# Substitutions in a minibinder against a Ferrovibrio HIT family protein

A leucine in a surface loop, with a glutamate and a phenylalanine nearby, marks this site on the target, a HIT family protein from Ferrovibrio sp. The binder is a helical minibinder of 70 residues.

Target sequence: MTGLPHDDGCIFCKIVKGEALSFKVYEDDLSFAIMDINPFNHGHTLVLSKGHYTNLHEANEDAVAAVARTAKKIAAAVVDAVPNDGVNIVQANGPGAAQSVQHYHLHILPRRLGDNAKLNWSLTPGDHEIIAKQAADIRARL

Starting binder sequence: SEEERRRLIMALFRLLEEAVEEDDPELAKRVAKVGNKLVNDGDISPSEIKEIWKQVEEFQAEVEERKRRQ

Predicted complex (target, then binder):
Amino acid sequence: MTGLPHDDGCIFCKIVKGEALSFKVYEDDLSFAIMDINPFNHGHTLVLSKGHYTNLHEANEDAVAAVARTAKKIAAAVVDAVPNDGVNIVQANGPGAAQSVQHYHLHILPRRLGDNAKLNWSLTPGDHEIIAKQAADIRARL
Amino acid sequence: SEEERRRLIMALFRLLEEAVEEDDPELAKRVAKVGNKLVNDGDISPSEIKEIWKQVEEFQAEVEERKRRQ
């Protein structure tokens, strides 16, 4: 037992323990990287925290930092290994962000100009009074 | 050979799916362990490939036996 949180029903926990099949790319004390077997684009890679945390809000800072450092290392390798015009790093928390596996992870998503990804959004002019209040409300919660 | 390894990987994926369908988590763990060694270890000798095929055949027999007992 590594002393990290674990959930026996979580597919990512099973993968980390070697109890489910995965194409492993990298592993250290706090992070685990695998290929996404249902990829959006060739080279789609996942970086998992080894410990089970539902999302960013539950993950401790060491887990978040380890995943981020691993993502930087793996993304460099991915963009060297597969044709691409860029890469997204995507981390989803909750159903509104389309989080499907309830275990903290991020995606390394190679991109090509004209691919099918829907990650570009329209910008809309903001209401400066509302924005000012929102900024103050956020500051009050730090 | 690379083709033989590929066929073996495909067989292990199918076995894992079947073990899950039969609600046999202990078999699923054993299949996954063999599959992860095959997929992620760099140097698998011909004798190791033969041994893994033997394990696959044993897993297949276990799945068929469990199906008959439903």
């Amino acid at each position: 037992m590594t002393g990290l949180p674990h959930d026996d029903g979580c597919i990512f926990c099973k993968i980390v323990k070697g109890e489910a099949l995965s194409f492993k790319v990298y592993e250290d004390d706090l992070s685990f990287a695998i290929m996404d077997i249902n990829p959006f684009n060739h080279g789609h890679t996942l970086v998992l925290s080894k410990g089970h945390y539902t999302n960013l809000h539950e993950a401790n800072e060491d887990a978040v930092a380890a995943v981020a450092r691993t993502a930087k290392k793996i993304a460099a390798a991915v963009v060297d290994a597969v044709p691409n015009d860029g890469v997204n790093i995507v981390q989803a928390n909750g159903p509104g962000a389309a989080q499907s596996v309830q275990h903290y992870h991020l995606h390394i998503l190679p991109r090509r100009l004209g691919d099918n990804a829907k990650l570009n959004w329209s910008l809309t002019p903001g209401d400066h009074e509302i924005i000012a209040k929102q900024a103050a409300d956020i500051r009050a919660r730090l | 050979s690379e083709e033989e390894r590929r066929r073996l990987i495909m067989a292990l994926f199918r076995l894992l799916e079947e073990a899950v369908e039969e609600d046999d988590p202990e078999l699923a763990k054993r299949v996954a362990k063999v599959g992860n060694k095959l997929v992620n270890d760099g140097d698998i000798s011909p004798s190791e490939i033969k041994e893994i095929w033997k394990q696959v055949e044993e897993f297949q027999a276990e799945v068929e036996e469990r199906k008959r007992r439903q």

All structures and binding effects here come from computation, not measurement. Each mutant carries one substitution in the binder and is compared with the template, meaning the best design so far.

At the start, Phe13 on binder helix 1 rests against target Leu21 and Phe23. Helix 2 supplies Lys29, Ala32, Asn36, Val39 and Asn40, which follow the target loop from Gly18 to Lys24.

## Gly35Asp

Binder Gly35, on helix 2, only grazes target Leu21. The predicted verdict on Gly35Asp is weaker binding, and the template stays. The mutant cannot be placed reliably on the target, so there are no new contacts to interpret. A charged side chain may be unwelcome so near the leucine.

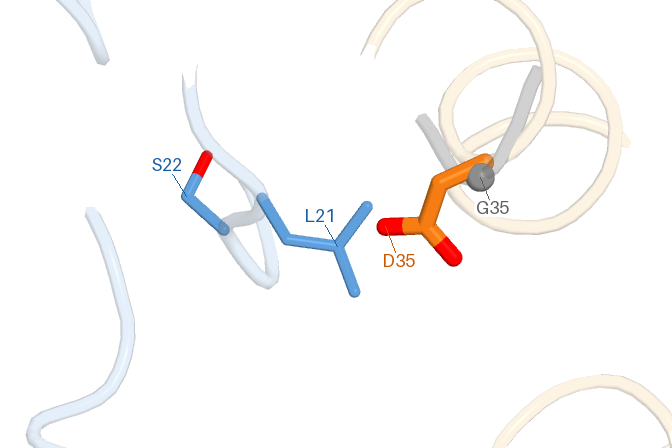
Gly35Asp is laid onto the template's pose beside target Leu21 and Ser22, with the old residue gray, the new side chain orange and target residues blue. Each close-up shows one of several predicted models, with close polar atoms joined by dashes; some don't hold up in repeat predictions, and the text doesn't count them.

## Ala32Met

Binder Ala32, on helix 2, sits against target Glu19 and Ala20. When Ala32Met is introduced into the template, predicted binding weakens, and the substitution is dropped. No dependable bound structure emerges. Methionine is probably too long for a spot where the helix passes close to the loop.

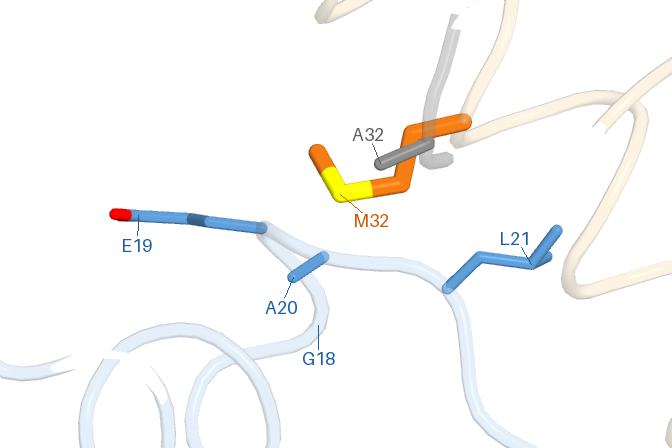
Ala32Met is shown with target Gly18, Glu19, Ala20 and Leu21.

## Lys29Gln

Binder Lys29, on helix 2, lies along target Glu19. The computed outcome of Lys29Gln is a loss of binding, so lysine stays. The mutant's position on the target is uncertain. Glutamine is long and polar but neutral, which suggests that a positive charge beside the glutamate is useful.

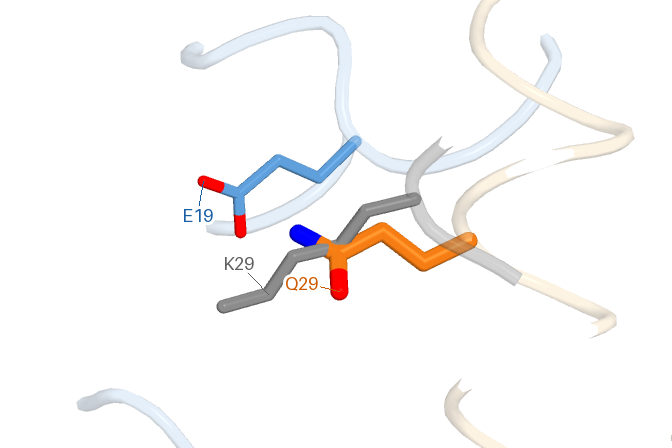
Lys29Gln is shown with target Glu19.

## Val31Tyr

Binder Val31, on helix 2, has no consistent contact with the target. The Val31Tyr mutant is classed as neutral for predicted affinity and is not adopted. Tyrosine finds no lasting partner either, so the position probably points away from the interface.

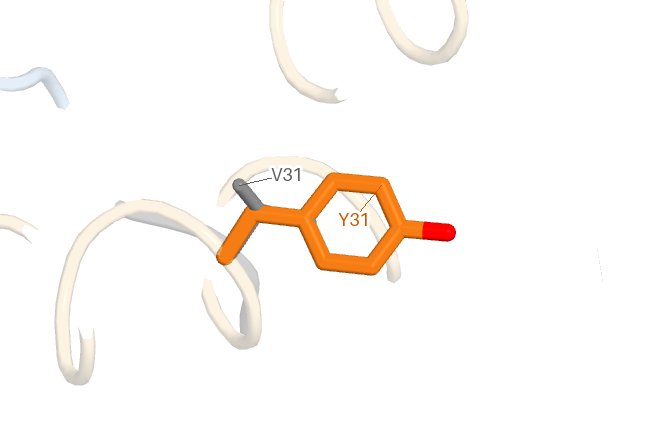
Val31Tyr is shown with no target residue near enough to draw.

## Ala32Ser

This substitution adds a hydroxyl to binder Ala32, the neighbor of target Glu19 and Ala20. Ala32Ser is predicted to leave binding about the same, and the template keeps alanine. Serine retains those contacts, touches target Leu21 and hydrogen-bonds to its backbone. It seems small enough to fit, but the new bond may only repay the cost of stripping water from the hydroxyl.

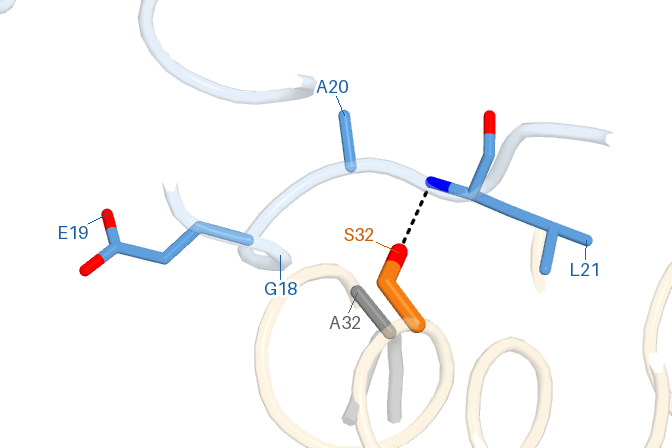
Ala32Ser appears beside target Gly18, Glu19, Ala20 and Leu21.

## Ala32Asp

Here Ala32Asp puts a carboxylate on the binder methyl group that meets target Glu19 and Ala20. Modelled binding is diminished, and the mutant is set aside. It yields no trustworthy complex. Added bulk and repulsion from Glu19 are both plausible causes.

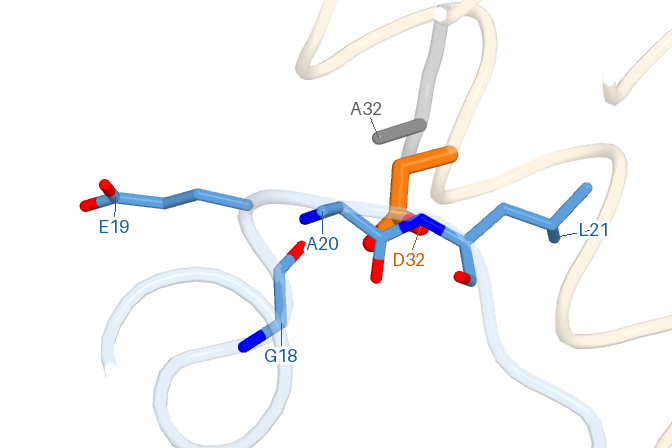
Ala32Asp is drawn with target Gly18, Glu19, Ala20 and Leu21.

## Ala32Gly

Ala32Gly removes the binder side chain facing target Glu19 and Ala20. The computed verdict is poorer binding, so alanine remains. The bound arrangement is left unresolved. Glycine offers less surface and tends to destabilize helices, so the position appears to need a small side chain rather than none.

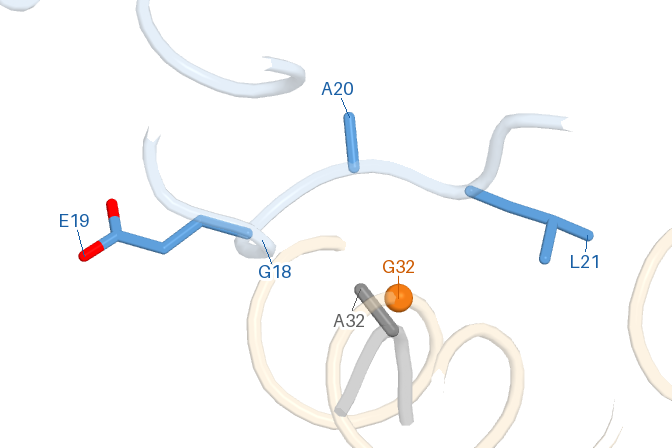
Ala32Gly is shown near target Gly18, Glu19, Ala20 and Leu21.

## Leu16Glu

Binder Leu16, on helix 1, makes only glancing contact with target Leu21. When Leu16Glu enters the template, predicted binding improves greatly, and this mutant becomes the new template.

Glu16 rests against target Leu21 and hydrogen-bonds to its backbone, while binder Asn40 stops packing against target Lys24. A carboxylate can accept a hydrogen bond from an exposed backbone NH, which leucine cannot do. The gain probably comes from tying helix 1 to the loop in this way.

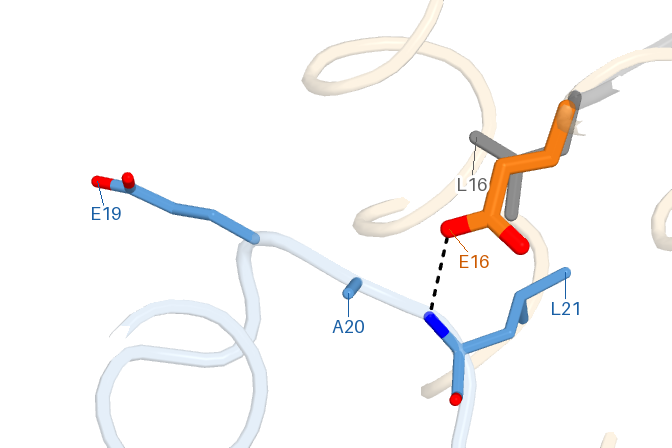
Leu16Glu is shown with target Glu19, Ala20 and Leu21.

## Val39Leu

Binder Val39, on helix 2, touches target Phe23. The predicted outcome of Val39Leu is an improvement in binding, and the template now carries both Glu16 and Leu39.

Leucine keeps the Phe23 contact and extends to target Leu21 and Ser22. Its longer reach likely covers more of this nonpolar patch, and leucine also suits a helix better than beta-branched valine does.

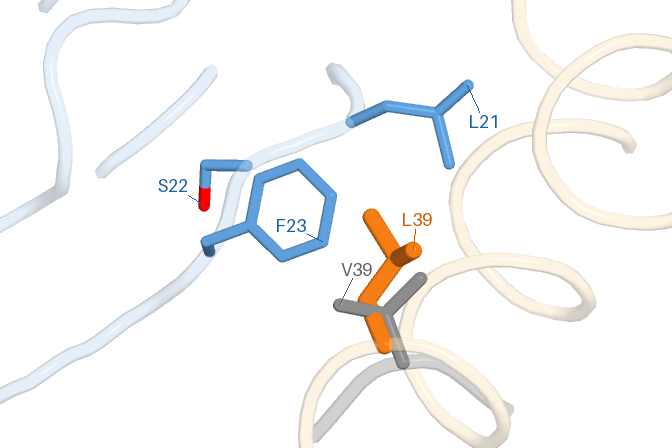
Val39Leu appears beside target Leu21, Ser22 and Phe23.

## Ala32Asn

In the updated template, binder Ala32 still meets target Glu19 and Ala20. The Ala32Asn mutant is classed as strongly reducing predicted affinity and is discarded. Asparagine keeps these contacts and hydrogen-bonds to the Glu19 backbone, but binder Lys29 loses its contact with Glu19. The larger side chain seems to disturb the local fit by more than its hydrogen bond is worth.

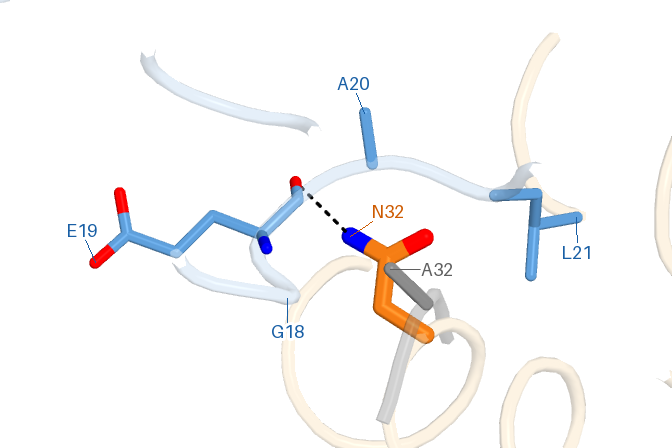
Ala32Asn is drawn with target Gly18, Glu19, Ala20 and Leu21.

## Ala28Lys

Binder Ala28, on helix 2, just brushes target Glu19. Ala28Lys is predicted to weaken binding and is not carried forward. The new lysine lies close to target Lys14, and binder Asn36 loses its hydrogen bond to the backbone of target Gly18. Repulsion between the lysines is the likely cost, even with an acidic target residue nearby.

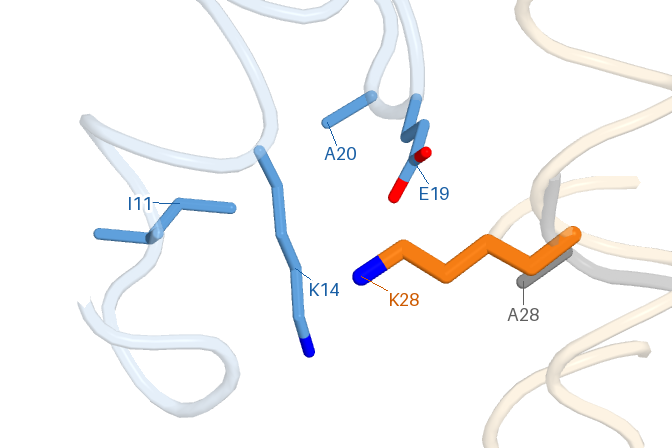
Ala28Lys is shown with target Ile11, Lys14, Glu19 and Ala20.

## Leu39Gln

Here Leu39Gln replaces the binder leucine that spans target Leu21, Ser22 and Phe23. Computed binding is sharply diminished, so leucine stays.

Glutamine hydrogen-bonds to the Ser22 backbone but packs only against Phe23. Binder Asn40 also loses its bonds to the backbone of target Ser22 and Lys24. The new amide may compete with its neighbor for the loop while covering less nonpolar surface.

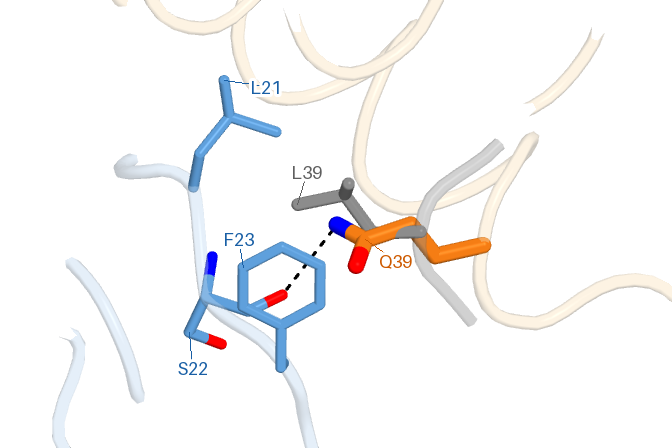
Leu39Gln is shown near target Leu21, Ser22 and Phe23.

## Glu16Ile

Binder Glu16 touches target Leu21 and hydrogen-bonds to its backbone. The predicted verdict on Glu16Ile is much weaker binding, and glutamate is retained. Isoleucine still contacts Leu21, but its side chain cannot form the bond. Since leucine and isoleucine both fall far short of glutamate here, the polar contact appears to matter more than nonpolar bulk.

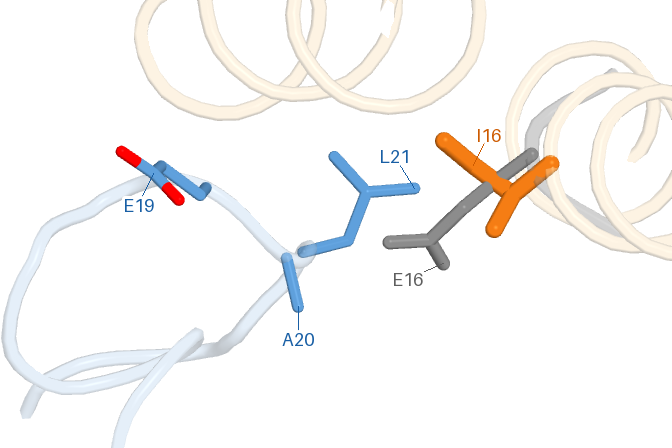
Glu16Ile appears beside target Glu19, Ala20 and Leu21.

## Asn36Val

Binder Asn36, on helix 2, hydrogen-bonds to the backbone of target Gly18, Ala20 and Ser22 and leans on Leu21. When Asn36Val is introduced, modelled binding weakens severely, and the template is unchanged.

Valine touches only Gly18. Binder Leu39 loses its contact with target Ser22, and binder Asn40 loses its bond to that residue's backbone. A new contact between binder Ile9 and target Phe23 does not compensate. The Asn36 amide probably holds the loop in position for its neighbors.

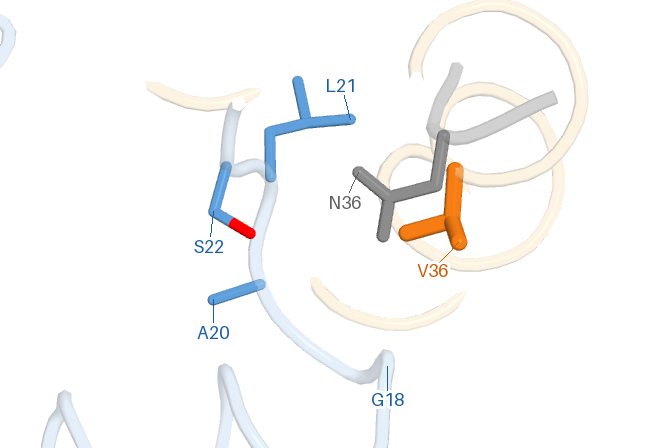
Asn36Val is drawn with target Gly18, Ala20, Leu21 and Ser22.

## Ala28Gly

Ala28Gly removes a binder methyl group that scarcely reaches target Glu19. The computed outcome is essentially no change in binding, and the template keeps alanine.

Glycine remains at the fringe of Glu19, and binder Asn36 loses its bond to target Gly18. The same bond disappears with Ala28Lys, so its harmless loss here supports charge repulsion as the explanation for that mutant.

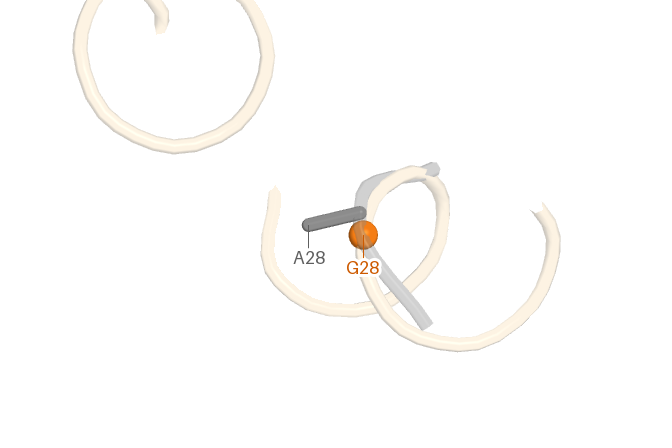
Ala28Gly is shown without target residues, as none is close enough to draw.

## Ala32Leu

Here Ala32Leu enlarges the nonpolar binder side chain facing target Glu19 and Ala20. Predicted binding is greatly diminished, and the substitution is rejected. Leucine keeps those contacts and adds target Leu21, but binder Lys29 comes away from Glu19, as it does with Ala32Asn. A similar result from polar and nonpolar replacements points to size as the problem.

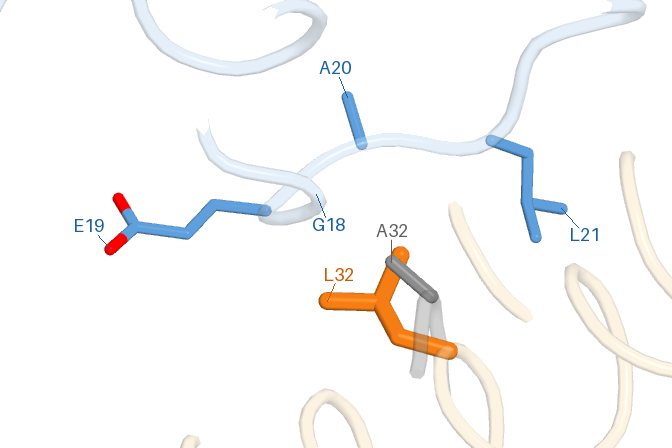
Ala32Leu is shown with target Gly18, Glu19, Ala20 and Leu21.

## Asn36Gln

This substitution adds a methylene to binder Asn36, which touches target Leu21 and bonds to the backbone of Gly18, Ala20 and Ser22. Asn36Gln is predicted to weaken binding, so asparagine stays. Glutamine keeps only the bond to Ala20. The loss is milder than with valine, suggesting that an amide helps but needs asparagine's length to match the loop.

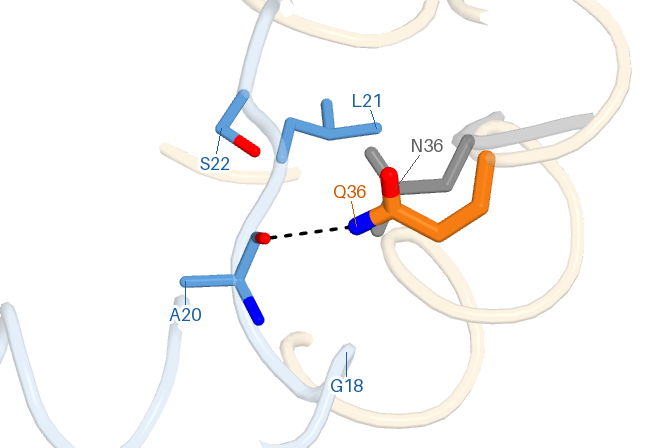
Asn36Gln appears beside target Gly18, Ala20, Leu21 and Ser22.

## Leu16Glu with Val39Leu

The best design carries Leu16Glu and Val39Leu. It is predicted to bind far better than the starting binder, and its interface is modelled with confidence. In this model, binder Asn40 again packs against target Lys24.

Final binder sequence: SEEERRRLIMALFRLEEEAVEEDDPELAKRVAKVGNKLLNDGDISPSEIKEIWKQVEEFQAEVEERKRRQ

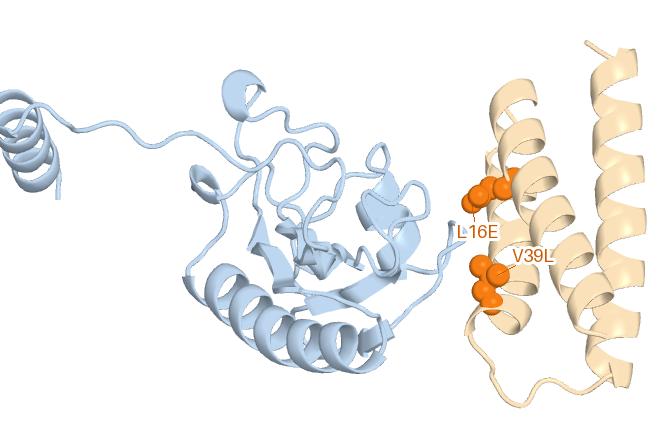
The whole final complex shows the target in pale blue and the binder in pale orange, with the substituted side chains Glu16 and Leu39 as orange spheres.

## What this target wants from a binder

The predictions favor a binder that hydrogen-bonds to the loop's backbone while covering target Leu21 and Phe23. Glutamate at binder position 16 and asparagine at 36 carry the polar part, and leucine at 39 gives better nonpolar coverage than valine or glutamine. Binder Phe13 and Asn40 join these nonpolar and backbone contacts respectively, although neither is tested by substitution.

Binder position 32 calls for a small side chain, alanine or serine, and position 29 favors lysine over glutamine beside target Glu19. Tyrosine at 31 and glycine at 28 are tolerated without predicted benefit.

The predictions argue against glycine or larger side chains at 32, aspartate at 35, lysine at 28 near target Lys14, and nonpolar replacements at 16 or 36. They also disfavor a new hydrogen bond that comes at the expense of a neighbor's contacts, as with asparagine at 32 or glutamine at 39.